Shaping a nanobody against the acetylase RimI

The surface this nanobody covers on RimI, the ribosomal protein S18 acetylase from Actinomycetes, centres on a helix and a loop. The helix offers small, greasy side chains among charged ones, while the loop presents a proline and an arginine side by side.

The target sequence is: MIDLDVRPMSRAEFDRWQSDVVAAYAQDQVEAGTWTADEALRRSEEANRALLPQGMATPGMIFLLGVLADGTSVGRLWISLTHPRGVAHCAYLYDIEVVAEHRGQGLGRALLTAAERTTRDQGAHALELNVFGYNTTALNLYGSSGYQVTTQQMRKDLRTSTRQEPDAEAATEG

The starting nanobody is: EVQLVESGGGLVQAGGSLRLSCVASGITGGLYGAAWYRQPPGNERDWVATIQNDNTFYADSVKGRFTVSRDNAKNTLYLQMNSLEPEDTATYYCWDFGDEIWGQGTLVTVSS

Predicted starting complex, target first:
């Protein structure tokens, strides 16, 4: 079992991460169908500005890198000690990512375990997160790590052509 | 099904004051993280203020003139705006961290 240490991001590491997380969240919202591609980056920047008004120094926000024994950084975490909806004693995991070069080696679970340990050490009783429904890899990780669904957002497209007749190819051989 | 409704906008003379309200419905546990933005005519939305677990933060352009506050019993976020200037003319929006939603906005016009 891989056991990752964590350390705080430096200012330079935080600045690089900021660009990455804003872009990644914008893309996630486009893939989820919630935001249009034209507006996504701007909306992601707006959300990030409201959440981190003092950047890295914003109270209650923890920014970490996951590191191997030799000091190699393999992943990153953003944890809020305050739940965005005020759930008592419940922290929130805003970002977790294993760097691409190190994926497929069990480091996602190791990084999640490190986040949970960090959160517990800060006095929280629970850690909550949001995962996009199309992200089956993340869904499998969280489910196998003991996370349970609290709410789900579900959408049905009512403009589909479900009323269309089957193609003549399928129907005429009957 | 969280909904945010802003109110309190209007026409005011330069140097005047207004108090904006943002009432949230469908929220359990109150408005713990929220922000005000404003969109001047023909421009993009600009961040104005954030309230987060009793901490408040302000854009430099409004610091000392605007105050954000919260009444959790009423699920209401407030923005007290004093010493208003024509440059404060904008549609003001509230934004909720939990569900990441916007209200419809309330127009503030500051005449010189």
């Amino acid at each position: 079992m891989i056991d990752l240490d964590v350390r705080p991001m430096s200012r330079a590491e935080f600045d690089r991460w900021q660009s990455d997380v804003v872009a990644a969240y914008a893309q996630d919202q486009v893939e989820a169908g919630t935001w249009t591609a034209d507006e996504a980056l701007r909306r992601s920047e707006e959300a990030n500005r409201a959440l981190l008004p003092q950047g890295m120094a914003t109270p209650g926000m923890i920014f970490l890198l996951g590191v191997l024994a030799d000091g190699t950084s393999v992943g990153r975490l953003w944890i809020s000690l305050t739940h965005p909806r005020g759930v008592a004693h419940c922290a929130y995991l805003y970002d977790i990512e294993v760097v691409a070069e190190h994926r497929g080696q069990g480091l996602g679970r190791a990084l999640l375990t490190a986040a949970e340990r960090t959160t517990r050490d800060q006095g929280a009783h629970a850690l909550e997160l949001n995962v996009f429904g199309y992200n089956t890899t993340a869904l499998n990780l969280y489910g196998s790590s003991g996370y349970q669904v609290t709410t789900q957002q579900m959408r049905k497209d009512l403009r589909t052509s479900t009323r269309q007749e089957p193609d003549a190819e399928a129907a005429t051989e009957g | 099904e969280v909904q945010l409704v802003e109110s309190g906008g209007g026409l005011v003379q330069a140097g005047g004051s207004l108090r904006l309200s943002c009432v949230a419905s469908g929220i359990t546990g109150g408005l713990y993280g929220a922000a005000w933005y404003r969109q001047p005519p023909g421009n993009e939305r600009d961040w104005v203020a954030t309230i987060q677990n009793d901490n408040t933060f302000y854009a430099d352009s409004v610091k000392g003139r605007f105050t954000v506050s919260r009444d959790n019993a009423k699920n209401t976020l407030y923005l007290q705006m004093n010493s208003l200037e024509p440059e404060d003319t904008a549609t003001y929006y509230c934004w909720d961290f939990g569900d990441e939603i916007w209200g419809q906005g309330t127009l503030v016009t500051v005449s010189s």

All structures and binding effects here are computed, not measured. Residues are numbered sequentially along each chain rather than by an antibody scheme. Every substitution is in the nanobody, and each variant is compared with the current lead, the best design so far.

Gly33 in CDR1 only grazes the target's Pro84. Is it true that Gly33Val leaves predicted binding about equal? False: it improves, and the variant becomes the lead. Valine packs against Pro84, probably supplying nonpolar contact that glycine cannot, and the nanobody's Gln52 gains a hydrogen bond to the backbone of target Leu51.

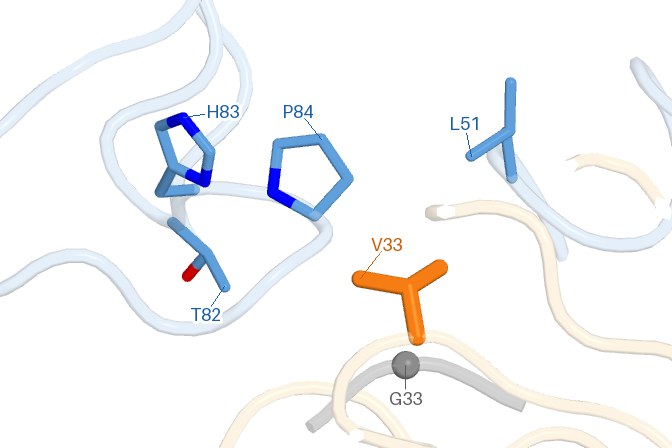
Gly33Val near target Leu51, Thr82 and Pro84, with the old side chain gray, the new one orange and target residues blue. The close-ups each come from a single predicted structure, whose polar contacts are dashed; the text counts only contacts that most of the models share.

Asn53 in CDR2 rests against target Thr82. Does Asn53Gly increase, decrease or preserve predicted binding? It increases it, and the substitution is kept. Glycine hardly reaches Thr82, so the contacts do not explain the gain.

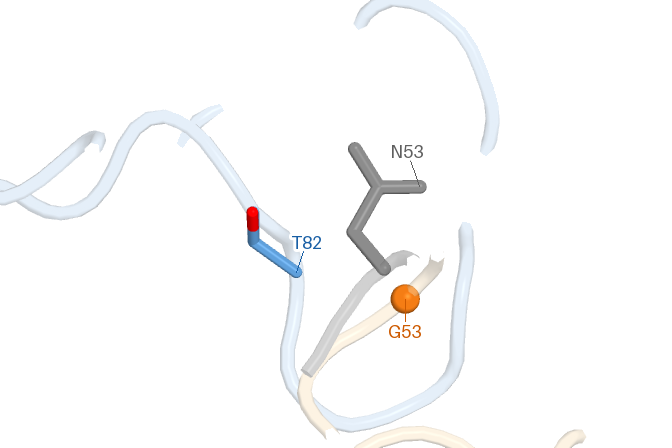
Asn53Gly beside target Thr82.

Val33 packs on target Pro84, and Thr50 in CDR2 hydrogen-bonds to the backbone of target Ala50. Is predicted binding diminished by Val33Leu with Thr50Leu? Yes, severely, and no reliable binding arrangement emerges. Extra bulk at either site or the missing hydroxyl could be responsible.

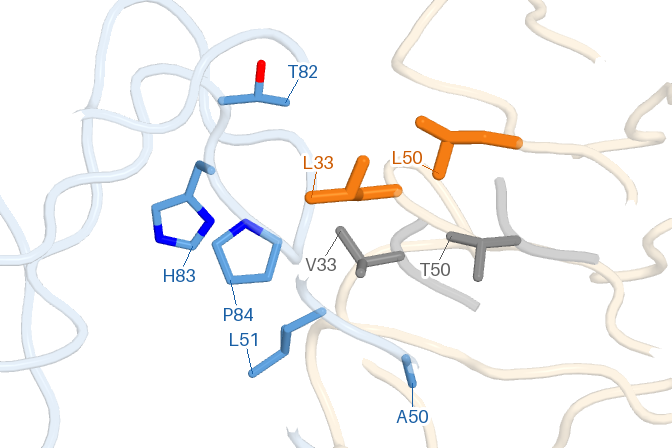
Val33Leu and Thr50Leu near target Ala50, Leu51 and Pro84.

Gly29 in CDR1 brushes target Pro84 and Arg85, while Phe57 in CDR2 lies against target Pro53, Gln54 and Pro59. Would Gly29Lys with Phe57His bind about as well as the lead? No, the prediction is far worse. Lysine hydrogen-bonds to the backbone of target Gly86 and histidine to Gln54, but the Pro59 packing disappears. Lost nonpolar contact or a positive charge near Arg85 may outweigh the new bonds.

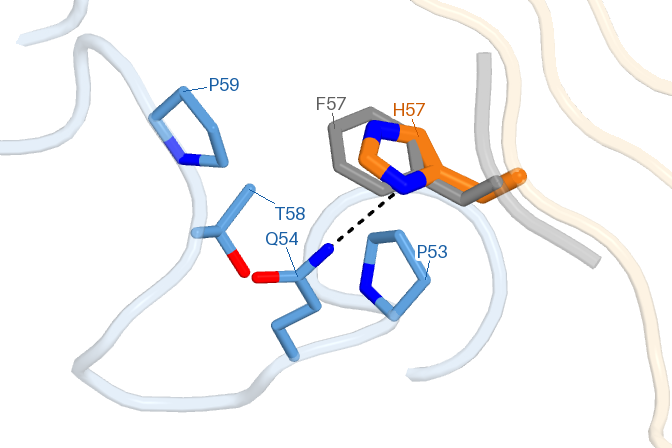
Phe57His among target Pro53, Gln54 and Pro59.

Thr50 bonds to the target helix, and Glu100 in CDR3 packs against and hydrogen-bonds to target Tyr25. Which way does Thr50Met with Glu100Leu move predicted binding, if at all? Sharply down, with no convincing placement on the target. Neither new side chain can make the old hydrogen bond, though their separate costs are unknown.

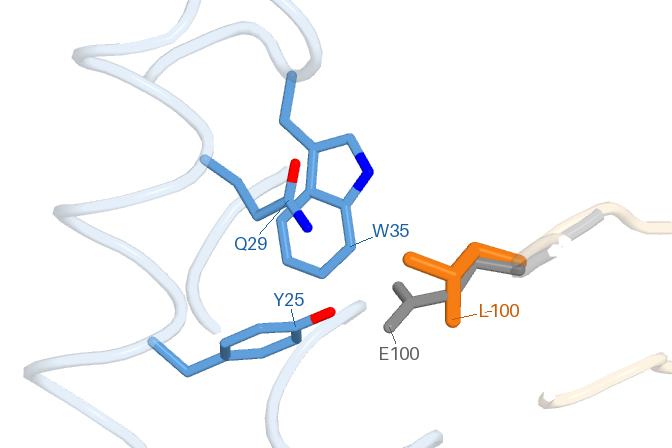
Glu100Leu overlaid on the lead's pose, near target Tyr25, Gln29 and Trp35.

In CDR3, Trp95 covers target Ala47 and Ala50, and Asp99 forms a salt bridge with target Arg85. Does Trp95Tyr with Asp99Glu weaken modelled binding? No, it is about the same, and the lead stays. Both positions largely lose contact, but the nanobody's Phe97 shifts onto the two alanines and may compensate.

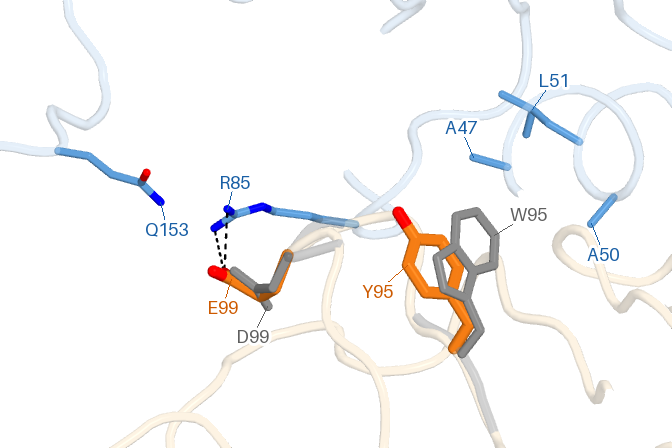
Trp95Tyr and Asp99Glu near target Ala47, Ala50 and Arg85.

Asp99 pairs with target Arg85, and Glu100 with target Tyr25. True or false: Asp99Tyr with Glu100Asp is predicted to match the lead? False: it does better, and both substitutions carry forward. Tyr99 packs on Arg85, while Asp100 forms a salt bridge with target Arg43. An aromatic ring suits arginine's flat tip and an acid suits its charge, so either could help.

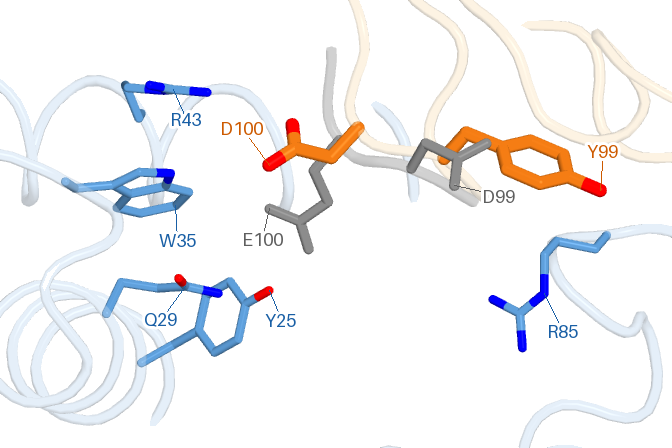
Asp99Tyr and Glu100Asp near target Tyr25, Arg43 and Arg85.

Tyr99 now leans on target Arg85. Is predicted binding higher, lower or unchanged with Tyr99Asn? Essentially unchanged, so tyrosine stays. Asparagine scarcely meets Arg85, which suggests that the ring's packing adds little.

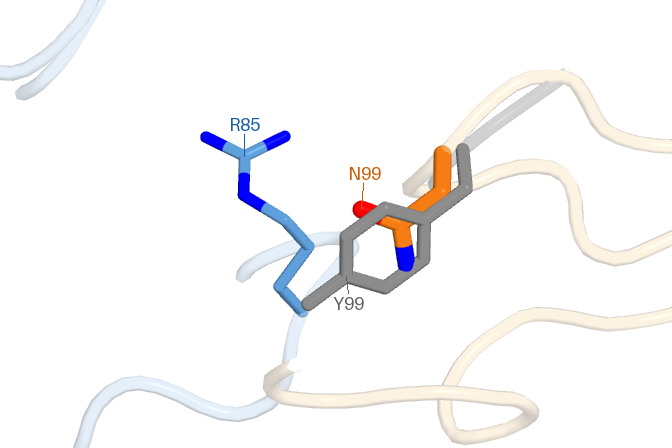
Tyr99Asn beside target Arg85.

Tyr32 in CDR1 spans target Thr82, Arg85 and Gly86. Does Tyr32Trp reduce predicted binding? No, it holds about level, and the lead is retained. Tryptophan gives up Thr82 but still covers Arg85 and Gly86, so another flat ring appears to serve.

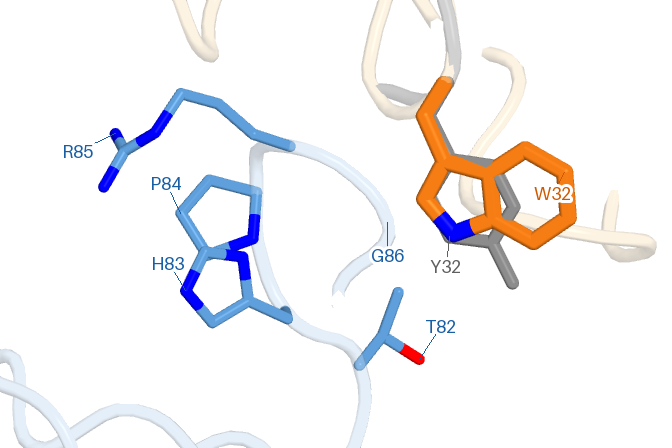
Tyr32Trp against target Thr82, Arg85 and Gly86.

Asp100 holds its salt bridge with target Arg43. Is Asp100Ser a match for the lead? No, it is predicted to bind worse. Serine loses the bridge and only skims target Tyr25, and the nanobody's Trp95 and Phe97 lose some packing. A short, neutral side chain may do too little to steady CDR3 here.

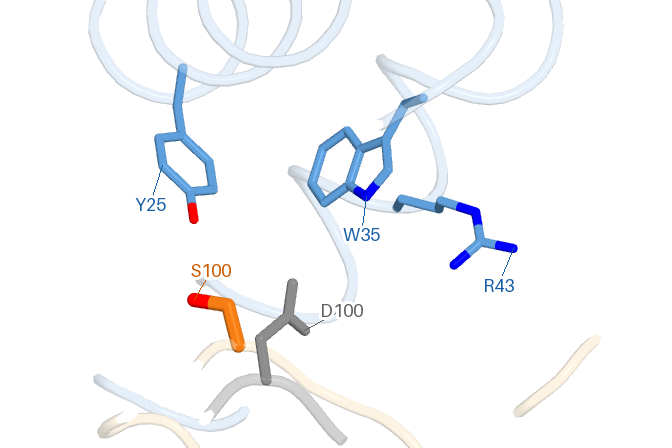
Asp100Ser near target Tyr25, Trp35 and Arg43.

Tyr32 still lies across target Thr82, Arg85 and Gly86. Does Tyr32Leu raise, lower or maintain expected binding? It lowers it. Leucine keeps only Gly86. Since tryptophan is tolerated without Thr82, the likely loss is an aromatic face against Arg85.

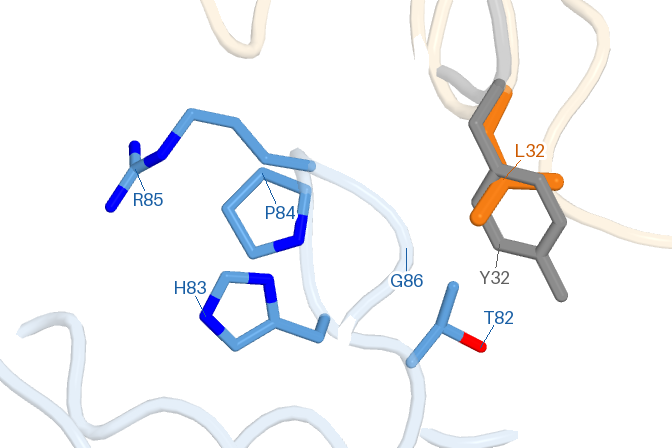
Tyr32Leu near target Thr82, Arg85 and Gly86.

Thr50 bonds to the backbone of target Ala50, and Asp100 pairs with target Arg43. Is modelled binding diminished by Thr50Leu with Asp100Leu? Yes, greatly, and the complex has no trustworthy pose. Two polar anchors become greasy at once, so neither can take the blame alone.

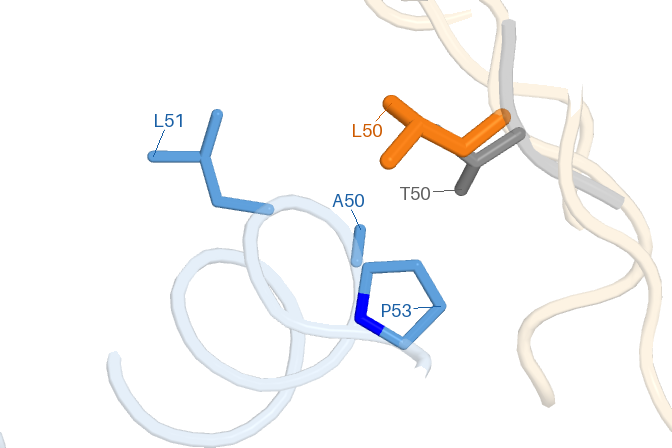
Thr50Leu near target Ala50, Leu51 and Pro53.

Trp95 sits on target Ala47 and Ala50, and Asp100 reaches target Arg43. Is it true that Trp95Val with Asp100Gln roughly equals the lead? True, in the prediction, and neither is adopted. Valine makes no lasting contact and glutamine just brushes target Tyr25, while the nanobody's Phe97 moves onto target Ala50. That shift may compensate, and the salt bridge appears dispensable in this setting.

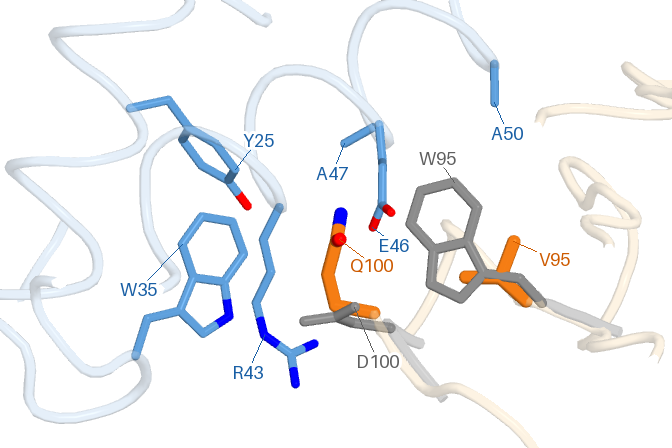
Trp95Val and Asp100Gln near target Tyr25, Arg43, Ala47 and Ala50.

Thr50 meets the backbone of target Ala50, and Tyr99 packs on target Arg85. Does Thr50Trp with Tyr99Ile strengthen, weaken or preserve computed binding? It weakens it drastically, leaving no dependable pose. Position 99 has tolerated other changes, whereas every variant enlarging Thr50 has collapsed. Crowding and a lost hydrogen bond at 50 are the likelier causes, although that position is never changed alone.

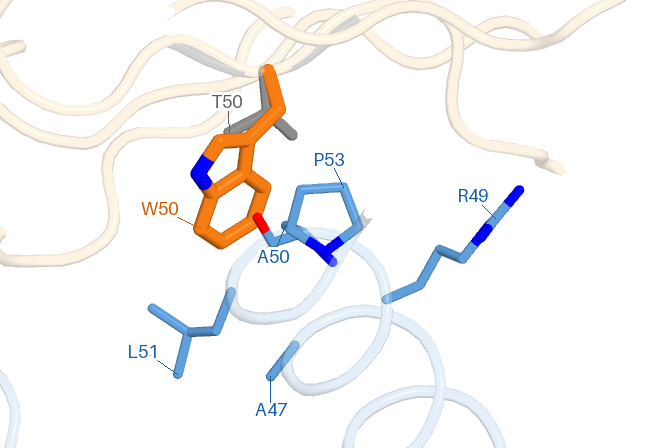
Thr50Trp overlaid on the lead's pose, near target Arg49, Ala50 and Pro53.

Asn55 in CDR2 lightly touches target Pro59. Does predicted binding suffer with Asn55Leu? No, it is much the same, and the lead stands. Leucine packs on the proline, but this contact seems to be worth little.

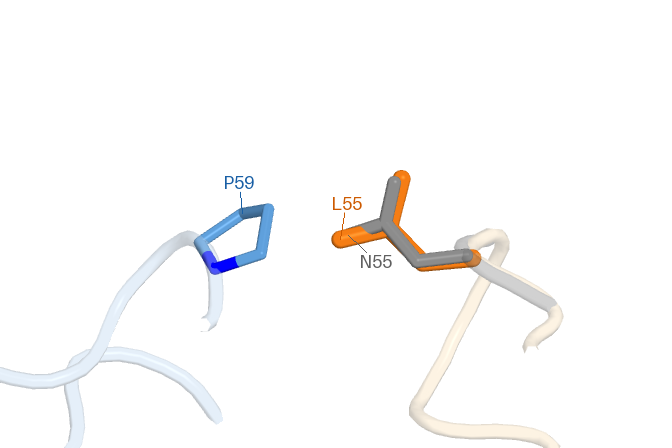
Asn55Leu beside target Pro59.

In CDR3, Phe97 packs on target Leu51, Pro84 and Tyr94, and the Gly98 backbone hydrogen-bonds to target Arg85. Does Phe97Ala with Gly98Tyr leave predicted binding about equal? No, it improves, giving a new lead. Ala97 makes only faint contact, while Tyr98 packs along target His83, Pro84 and Arg85 and hydrogen-bonds to target Glu128. In CDR1, Thr28 and Val33 gain backbone hydrogen bonds to the same target loop. Moving the ring along by one position may let that loop fit more closely.

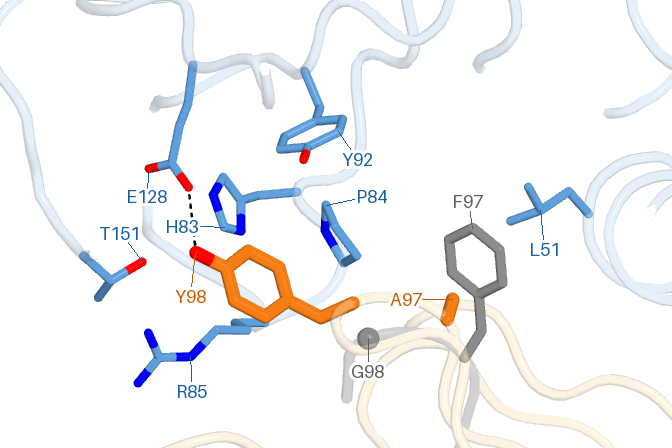
Phe97Ala and Gly98Tyr near target Leu51, His83, Pro84, Arg85 and Glu128.

Tyr98 holds the target loop and Glu128, and in this lead Asp100 packs against and hydrogen-bonds to target Tyr25. Does Tyr98Gly with Asp100Glu move predicted binding up, down or neither? Neither to any clear degree, so the lead stays. Glu100 keeps the Tyr25 contacts and Gly98 regains its backbone bond to target Arg85. The new CDR1 bonds vanish, but the nanobody's Gln52 and Tyr99 recover earlier contacts. Tyr98 therefore cannot be given sole credit for the previous gain, and Ala97 may matter too.

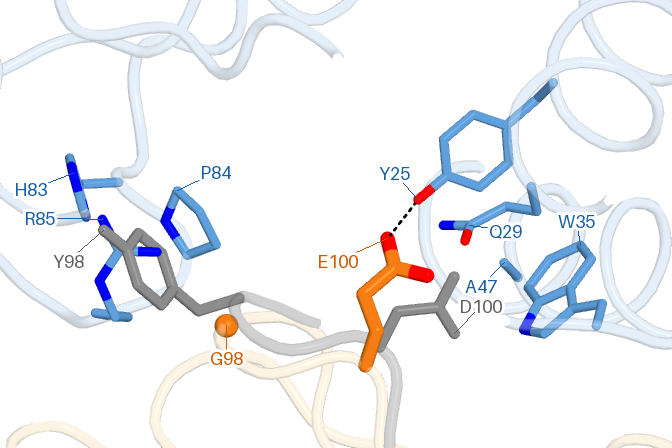
Tyr98Gly and Asp100Glu near target Tyr25, His83, Pro84 and Arg85.

The best design carries Gly33Val, Asn53Gly, Phe97Ala, Gly98Tyr, Asp99Tyr and Glu100Asp. It is predicted to bind far better than the starting nanobody, with a confidently modelled interface.

Its sequence is: EVQLVESGGGLVQAGGSLRLSCVASGITGGLYVAAWYRQPPGNERDWVATIQGDNTFYADSVKGRFTVSRDNAKNTLYLQMNSLEPEDTATYYCWDAYYDIWGQGTLVTVSS

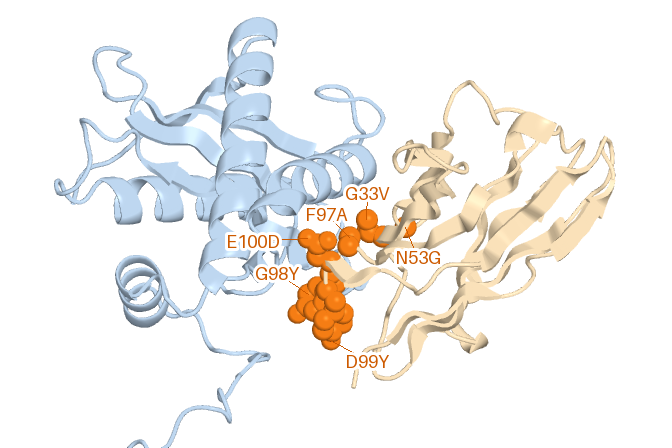
The final complex, with the target pale blue, the nanobody pale orange and side chains that differ from the start as orange spheres.

Against the target loop from Thr82 to Gly86, the predictions favor an aromatic ring at nanobody position 32, valine at 33 and glycine at 53. Alanine at 97 with tyrosine at 98 also suits this loop, while positions 55 and 99 look forgiving.

Along the target helix, they favor keeping the small, hydrogen-bonding Thr50, with Phe57 over the neighbouring prolines. Trp95 covers the helix's alanines, though it looks replaceable while Phe97 is present. The nanobody's Tyr37, Arg45 and Trp102 meet target Glu46, and its Trp47 covers target Arg49, Ala50 and Pro53, but these framework positions are untested. Position 100 does well with an acid that can reach target Tyr25 or Arg43, and glutamine passes in one pairing.

The predictions argue against leucine at 32, serine at 100, the pairing of Lys29 with His57 and, most consistently, variants that put a large hydrophobic side chain at 50.